# Redesigning an antibody Fv against flavodoxin

The target is flavodoxin from Bacillota: MSKSLIVYFSHNKENYFSGNIVNLEKGNVQVIAETLSTMIDADIYQIKEVDAYPFDYHECTKRASDELKNNARPQILDPLESIDEYDTIYLGYPNWWSTMPTIVMTFLESYDFTNKHIYPICSHEGSGMGRSESDLKKLCPNSILHKGLSIHGSHVDGCRQQLERGLGEK

The starting Fv, numbered sequentially along each chain: VH: QVQLVQSGAEVKKPGASVKVSCKASGYTFDNYAINWVRQAPGQGLEWMGDIIPNLGITQYDKKFQGRVTMTRDTSISTAYMELSRLRSDDTAVYYCARNRAEINYTHNIDVWGQGTTVTVSS VL: DIQMTQSPSFLSASVGDRVTITCRASQGIGSELAWYQQKPEKAPKRLIYAANILQSGVPSRFSGSGSGTEFTLTISSLQPEDFATYYCQQYYNLPLTFGQGTKLEIK

A model of the two together, with the target as the first chain:
Amino acid sequence: MSKSLIVYFSHNKENYFSGNIVNLEKGNVQVIAETLSTMIDADIYQIKEVDAYPFDYHECTKRASDELKNNARPQILDPLESIDEYDTIYLGYPNWWSTMPTIVMTFLESYDFTNKHIYPICSHEGSGMGRSESDLKKLCPNSILHKGLSIHGSHVDGCRQQLERGLGEK
Amino acid sequence: QVQLVQSGAEVKKPGASVKVSCKASGYTFDNYAINWVRQAPGQGLEWMGDIIPNLGITQYDKKFQGRVTMTRDTSISTAYMELSRLRSDDTAVYYCARNRAEINYTHNIDVWGQGTTVTVSS
Amino acid sequence: DIQMTQSPSFLSASVGDRVTITCRASQGIGSELAWYQQKPEKAPKRLIYAANILQSGVPSRFSGSGSGTEFTLTISSLQPEDFATYYCQQYYNLPLTFGQGTKLEIK
């Protein structure tokens, strides 16, 4: 039986959005993941950090930079016991410093993705996918990595149409 | 005083490579991305790519992917742009320019270097 | 990629004139637009960012307006030092893109 999983990391609290730093009640990747869950038959799992990211935008972006520089693998709260039942993974993450947050790398290193399909979906505010697809290939070399879909967070309310176009092709 | 100072003019033959330097002063080098923008004679401005000095992460416009390499040496606050397999239509003034490094969005360019003229002729 | 189109490409004007330059984006960019001034054989200088915020040290005769897809740079009373080429630039998405430029010359 073919089964799909939507896995995402999302940071609410202070984010850049539409030209300003604003407090988001729901992060952009969460909106994308929840929209996708209404469109496809898939389980949904949110990656949450044990050590909370700062509320303050500038403190959060500095911590994100330090985590990349130090090749950190932040601990995931309530990790999935297994992903063996899923053939397809829809992976949602924000672009943090031109790649995925290192906590997403924690997830990717915790399981065997051999022969699993991975569809990356990345939110950003102008930077696109960055190097996240290249980093995915390095982290999951035996997976079937599909072309990623980038969604501008300032237009996240219209993401259903972008998801239909991006996923309708495959 | 915030300043970006570039290396001097270069004359190259088709097929060669050029490496332009950009030395930063007057600010915390790691806080700003260094962009490279070129301007052919009588033409407008064309963004080539950038580098985030703290992380060494680069982003290239697809037009230049495979021919351009952007690097930096944080110990001397200097960024470099190397363009390979030069053609006559690469003749241009090459600018380095900074913008504030941001986690997931772009920013406007606030300071430009003086430019480096690269002439490619047979 | 987001294309930026300026009009006019060339403008001839006299000292004291009011000058308006427009910039149109191929898609909505909010207010993430900057204006640069470039004099011959010099690097560009930023005049305006966020569509309407004047860079410190830039004379108040310069102003910017617009959002979404249409933007305007206005010089209220042209001075001799304002004869230059002007570029708009969007920073909503990579790649960063510039308008083709507006060359402003003395009549």

All structures and outcomes here are computed rather than measured, with changes in binding read from how a structure prediction model scores each variant's interface.

## The heavy CDR3 loop

What does heavy N54→V/E102→D/Y105→W do? Heavy N54 and E102 hydrogen-bond to target S65 and Y57, respectively, while heavy Y105 rests against target Y16 and E125.

Predicted binding is about the same, so the starting design remains the reference, the best design so far and the base for the next step. Heavy V54 packs against target S65, L68 and W97, heavy D102 keeps its bond, and heavy W105 moves to target S98. Heavy N104 loses a backbone bond to target E125, so gains and losses may cancel.

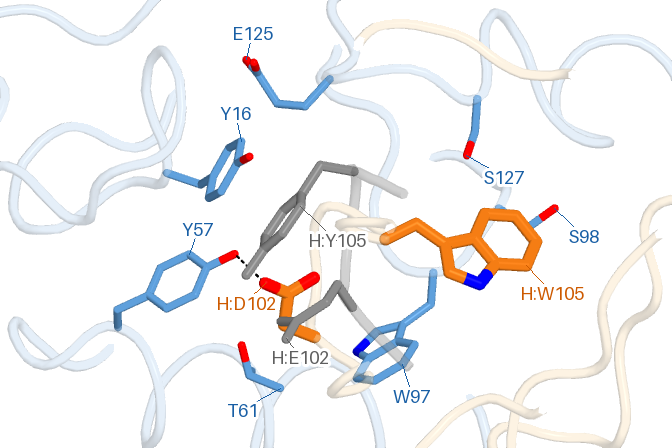
Heavy Y105→W/E102→D near target Y16, Y57 and S98, with old side chains gray, new ones orange and target residues blue. Here and below, any dashes link polar atoms that lie close in one sampled model; the text goes by what most predictions agree on, which may be fewer bonds.

How does heavy I103→V fare with light G28→S/N93→H? Heavy I103 sits among target Y57, T61, W96 and W97. Light G28 has no stable target contact, and light N93 only grazes target H124, G126 and H152.

The step is predicted to weaken binding. Valine keeps the same neighbors and light H93 meets target H124, but hydrogen bonds from heavy N104 to target S127 and from light E32 to target Y16 disappear. One carbon shorter, valine may seat the loop differently.

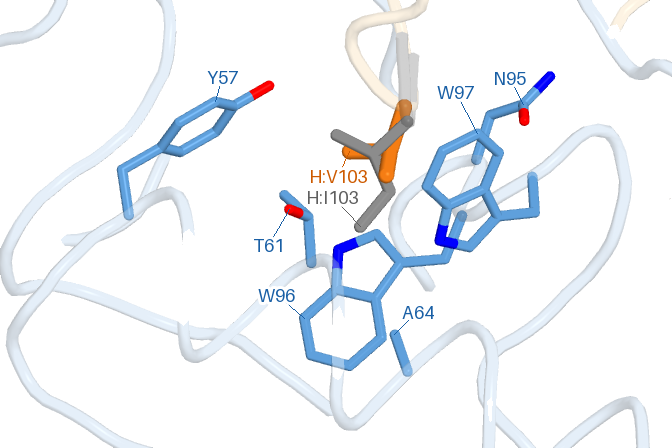
Heavy I103→V among target Y57, T61, W96 and W97.

What about heavy E102→K/Y105→F with light E32→M? Heavy E102 hydrogen-bonds to target Y57, light E32 does so to target Y16, and heavy Y105 touches target Y16 and E125.

This variant is far inferior by the score. The model cannot place it reliably, leaving no contacts to interpret. Removing two acidic partners of the target's tyrosines and introducing a positive charge is one possible cause.

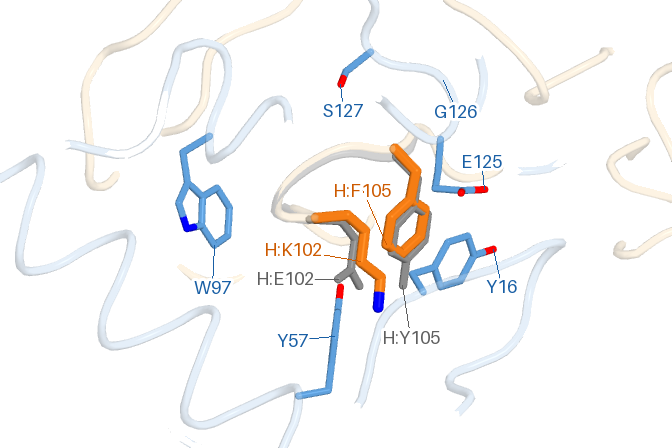
Heavy Y105→F/E102→K with target Y16, Y57 and E125.

Where does heavy G56→Q/A101→I/I103→V lead? Heavy G56 skims target R131, heavy A101 touches target W97, and heavy I103 both packs against that tryptophan and bonds to its backbone.

The substitutions are predicted to impair binding severely. Heavy Q56 finds no lasting partner. Heavy I101 still touches target W97, but heavy V103 loses it, and heavy N104 loses its bonds to target G126 and S127. Redistributing bulk within the loop may pull its backbone out of register.

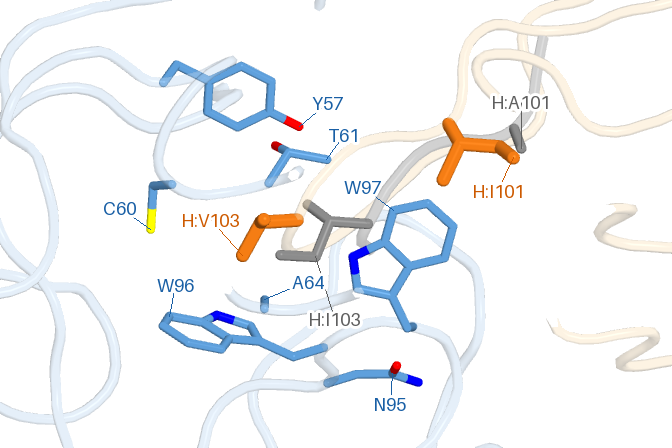
Heavy I103→V/A101→I beside target Y57, T61, W96 and W97.

## Heavy CDR2 and the flanks of CDR3

What follows from heavy I57→D with light N93→Q? Heavy I57 lies against target S98 and R131, while light N93 makes only glancing contacts.

The score hardly moves, and the reference stays. Heavy D57 forms a salt bridge with target R131 and light Q93 reaches target G126, but heavy L55 lets go of target L68 and W97. The charge pair may merely repay that lost packing and the cost of shedding water.

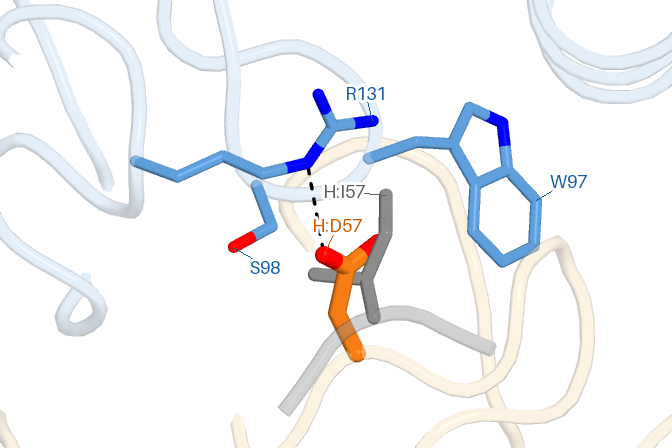
Heavy I57→D near target W97, S98 and R131.

How does the interface respond to heavy E102→T/T106→V? Heavy E102 hydrogen-bonds to target Y57, and heavy T106 just brushes target G126.

The pair is predicted to strengthen binding and gives a new reference. Heavy T102 keeps the bond and also packs against target Y57, heavy V106 meets target Y16, and heavy I103 gains target C60 and A64. This added packing plausibly outweighs the backbone bonds that heavy N104 loses, though neither substitution can take sole credit.

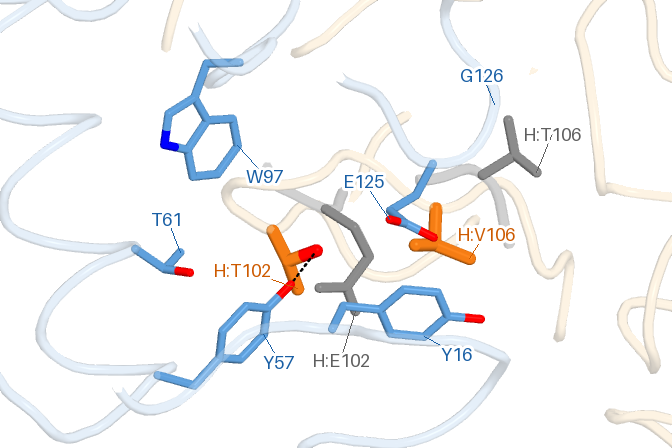
Heavy E102→T/T106→V near target Y16, Y57 and G126.

What happens with heavy I103→P/V106→I and light S31→N? Heavy I103 now contacts target Y57, C60, T61, A64 and W96. Heavy V106 touches target Y16, and light S31 has no consistent partner.

Binding is predicted to weaken. Heavy P103 no longer reaches target C60, A64 or W96, heavy I106 shifts to target G126, and light N31 stays unengaged. Heavy T102 also loses target Y57. Proline is compact, rigid and lacks a backbone NH, which could explain both the thinner packing and its missing bond to target T61.

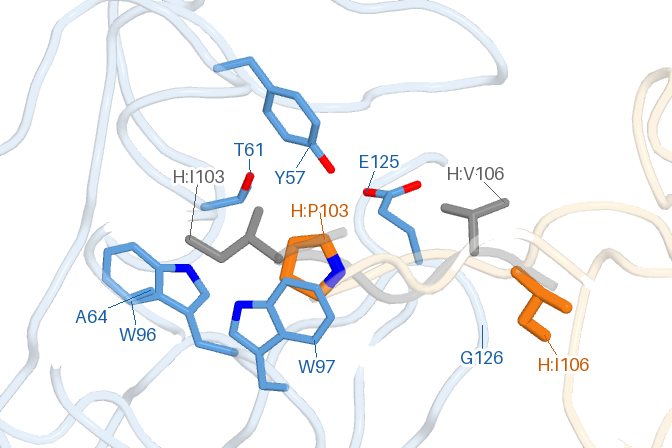
Heavy I103→P/V106→I with target Y57, T61, W97 and G126.

What is the effect of heavy L55→N/V106→T with light L94→V? Heavy L55 nestles against target L68, K69 and W97, heavy V106 touches target Y16, and light L94 shares a backbone bond with target G126.

The result is inferior by the score. Heavy T106 and light V94 preserve those contacts. Heavy N55 bonds to the backbone of target W97 but packs only against target L68, and heavy I103 loses its own bond to the tryptophan. A polar amide may be a poor match for this largely nonpolar patch.

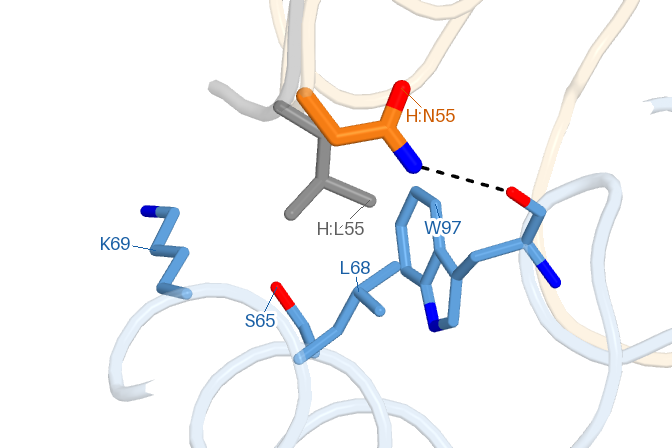
Heavy L55→N beside target L68, K69 and W97.

And heavy N54→I/N104→S? Heavy N54 hydrogen-bonds to target S65. Heavy N104 packs against target Y16 and E125, bonding to target Y57 and the Y16 backbone.

This step is predicted to improve binding and is carried forward. Heavy I54 contacts target S65, L68, K69 and W97. Heavy S104 gives up target Y16 but holds target Y57 through both backbone and side chain. Either the broader CDR2 contact or the compact serine's bonding could be responsible.

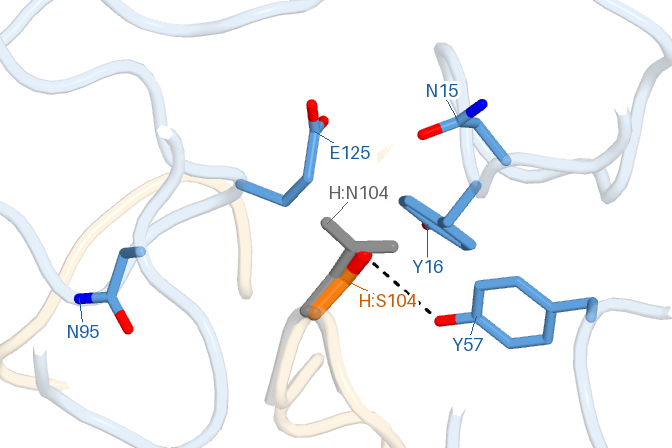
Heavy N104→S near target Y16, Y57 and E125.

## Around target Y57 and W97

What comes of heavy N31→D/I103→M/Y105→L? Heavy N31 makes no persistent contact, heavy I103 lies between target W96 and the helix bearing target T61, and heavy Y105 now scarcely reaches target S127.

The variant is superior by the score and becomes the reference. Heavy M103 retains backbone bonds to target T61 and W97 and adds packing against the latter. Heavy L105 engages target W97, S98 and S127, while heavy D31 remains unengaged. Flexible methionine and nonpolar leucine probably enclose the tryptophan more snugly.

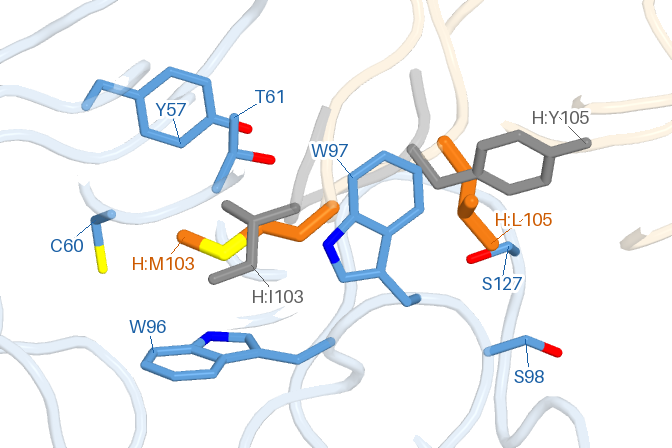
Heavy I103→M/Y105→L among target T61, W96, W97, S98 and S127.

How does heavy R100→P/T102→S/L105→A compare? Heavy R100 touches target H58, heavy T102 holds target Y57, and heavy L105 covers target W97, S98 and S127.

It is predicted to impair binding. Heavy P100 disengages, heavy S102 keeps only faint contact, and heavy A105 turns to target Y16 and E125. Heavy M103 also loses target Y57 and C60. Smaller side chains and a constrained backbone may leave the loop less well supported.

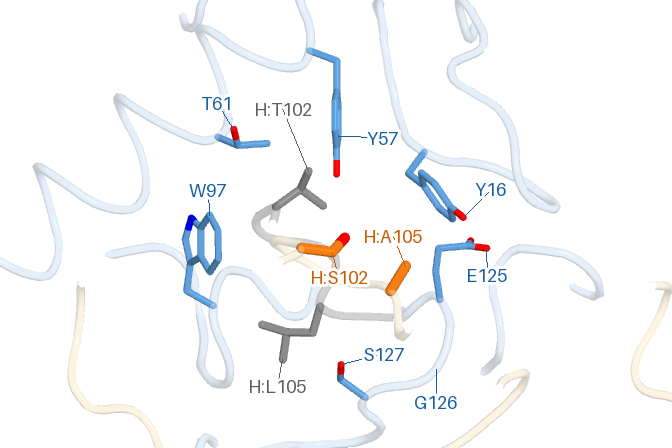
Heavy L105→A/T102→S near target Y16, Y57, W97 and E125.

What does heavy T102→E/V106→S change? Heavy T102 bonds to and packs against target Y57, while heavy V106 currently rests on target G126 and S127.

Predicted binding is essentially unchanged, so the reference stands. Heavy E102 reproduces both interactions with the tyrosine, and heavy S106 touches target Y16. In this background, maintaining contact seems to matter more than having threonine and valine specifically.

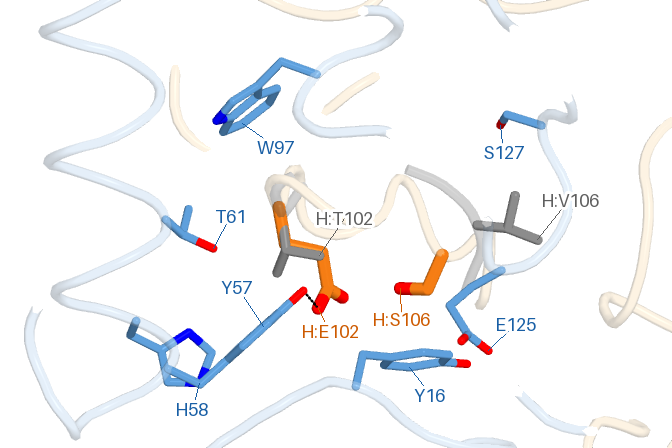
Heavy T102→E/V106→S with target Y16, Y57 and S127.

## The light chain and the rim

Does heavy I54→D with light E32→Y make a difference? Heavy I54 touches target K69 and W97. Light E32 lies against target S18 and G19, close to the like charge of target E125.

The two designs score about equally, and the substitutions are not kept. Heavy D54 hydrogen-bonds to target S65 and forms a salt bridge with target K69, while light Y32 replaces the repulsion with a hydrogen bond. These contacts look favorable and do not explain the flat result.

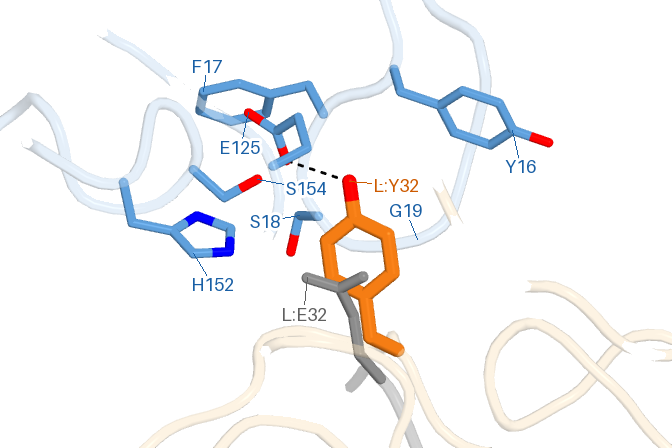
Light E32→Y near target S18, G19 and E125.

What about heavy T102→M with light Y92→R? Heavy T102 hydrogen-bonds to target Y57, and light Y92 packs against and bonds to target H152 and H155.

Together they are predicted to weaken binding. Heavy M102 touches target Y16, Y57 and H58 but lacks the hydrogen bond. Light R92 keeps both histidines and adds a bond to target S154. The missing bond to target Y57 may be the cost, or the histidines may prefer an aromatic neighbor to a cation.

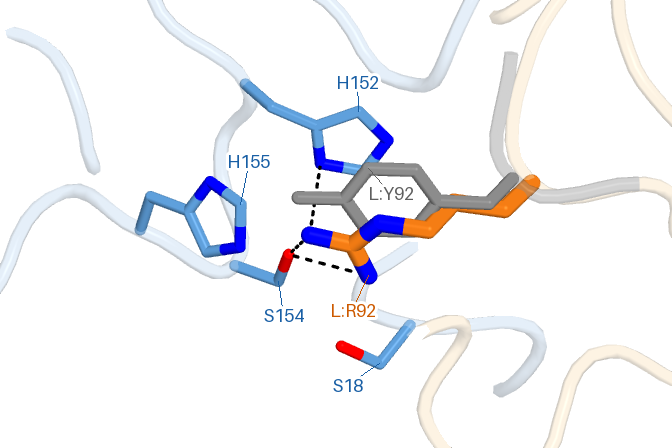
Light Y92→R beside target H152, S154 and H155.

How does heavy A33→I/R100→K with light S31→N turn out? Of these, only heavy R100 has a steady partner, target H58.

Binding is predicted to improve, making this the reference. Neither heavy I33 nor heavy K100 holds the target, and light N31 merely grazes target S18 and G19. The direct contacts do not explain the gain, though an indirect effect on loop shape is possible.

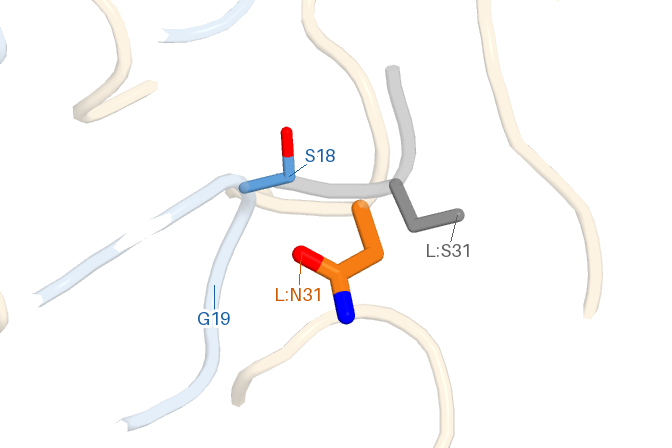
Light S31→N near target S18 and G19.

## The nonpolar center

What results from heavy D31→F/A101→H/M103→N? Heavy D31 has no regular partner and heavy A101 touches target W97. Heavy M103 fills the pocket formed by target Y57, C60, T61, A64, W96 and W97.

The step is predicted to weaken binding sharply, and no dependable bound arrangement emerges. A short, polar asparagine probably fills the pocket poorly, and histidine may crowd the tryptophan, but the substitutions' effects cannot be separated.

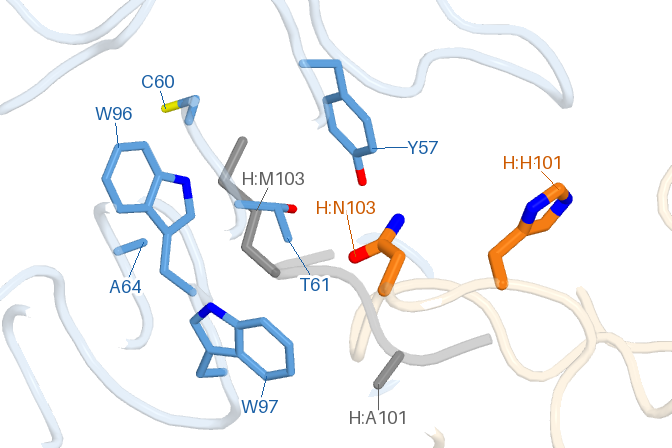
Heavy M103→N/A101→H laid onto the reference's pose, with target Y57, T61, W96 and W97.

Where does heavy L55→M/L105→H leave the design? Both leucines touch target W97, with heavy L55 also against target L68 and K69, and heavy L105 against target S98.

By the score it is far inferior, and the reference is retained. Heavy M55 keeps only target L68. Heavy H105 trades its packing for a hydrogen bond to target S127, while heavy Q59 loses its bond to that serine. Withdrawing both leucines from the tryptophan is a likely reason.

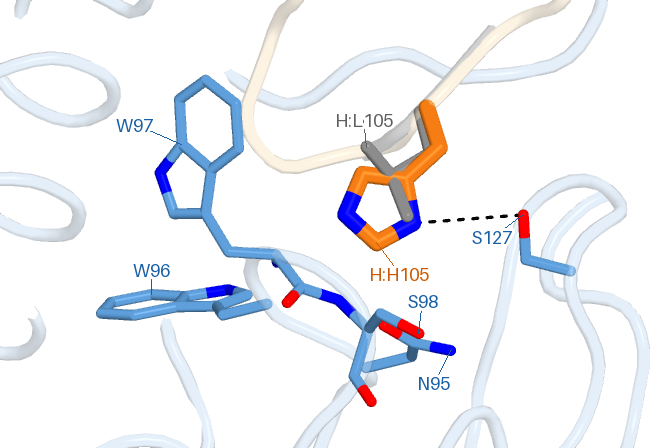
Heavy L105→H near target W97, S98 and S127.

## The whole interface

The best design overall carries heavy N31→D/A33→I/N54→I/R100→K/E102→T/I103→M/N104→S/Y105→L/T106→V and light S31→N. It is far superior to the start by the score, and its interface is confidently predicted.

Its sequence: VH: QVQLVQSGAEVKKPGASVKVSCKASGYTFDDYIINWVRQAPGQGLEWMGDIIPILGITQYDKKFQGRVTMTRDTSISTAYMELSRLRSDDTAVYYCARNKATMSLVHNIDVWGQGTTVTVSS VL: DIQMTQSPSFLSASVGDRVTITCRASQGIGNELAWYQQKPEKAPKRLIYAANILQSGVPSRFSGSGSGTEFTLTISSLQPEDFATYYCQQYYNLPLTFGQGTKLEIK

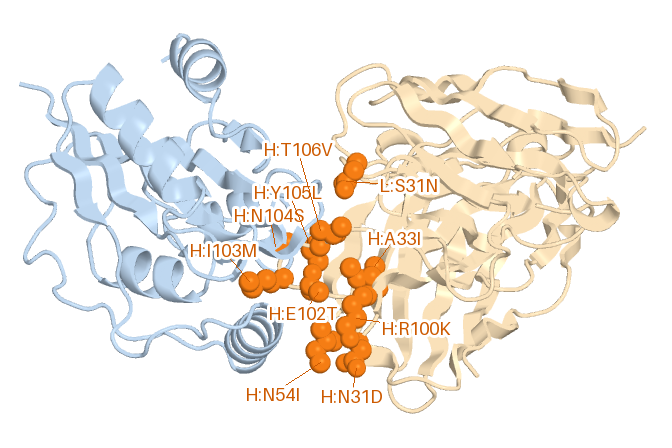
The final complex, with the target pale blue, the binder pale orange and side chains that differ from the start as orange spheres.

Since every step combines substitutions, preferences at single positions are inferences. Above all, the predictions favor nonpolar packing around target W97: a long hydrophobic side chain such as methionine at heavy 103, leucines at heavy 55 and 105, and a small alanine at heavy 101. Heavy 103 also anchors the loop through backbone bonds to target T61 and W97.

Around that center, they favor hydrogen-bond partners for target Y57, with threonine or glutamate at heavy 102 and serine at heavy 104. Light Y92 supplies an aromatic partner for target H152 and H155, and light L94 a backbone bond to target G126. Heavy 54, 57 and 106 and light 32 appear more tolerant, and steps that add salt bridges bring no net predicted gain.

The predictions argue against valine, proline or asparagine at heavy 103, extra bulk at heavy 101, losing the bond from heavy 102 to target Y57, and trading leucine packing around target W97 for a polar contact.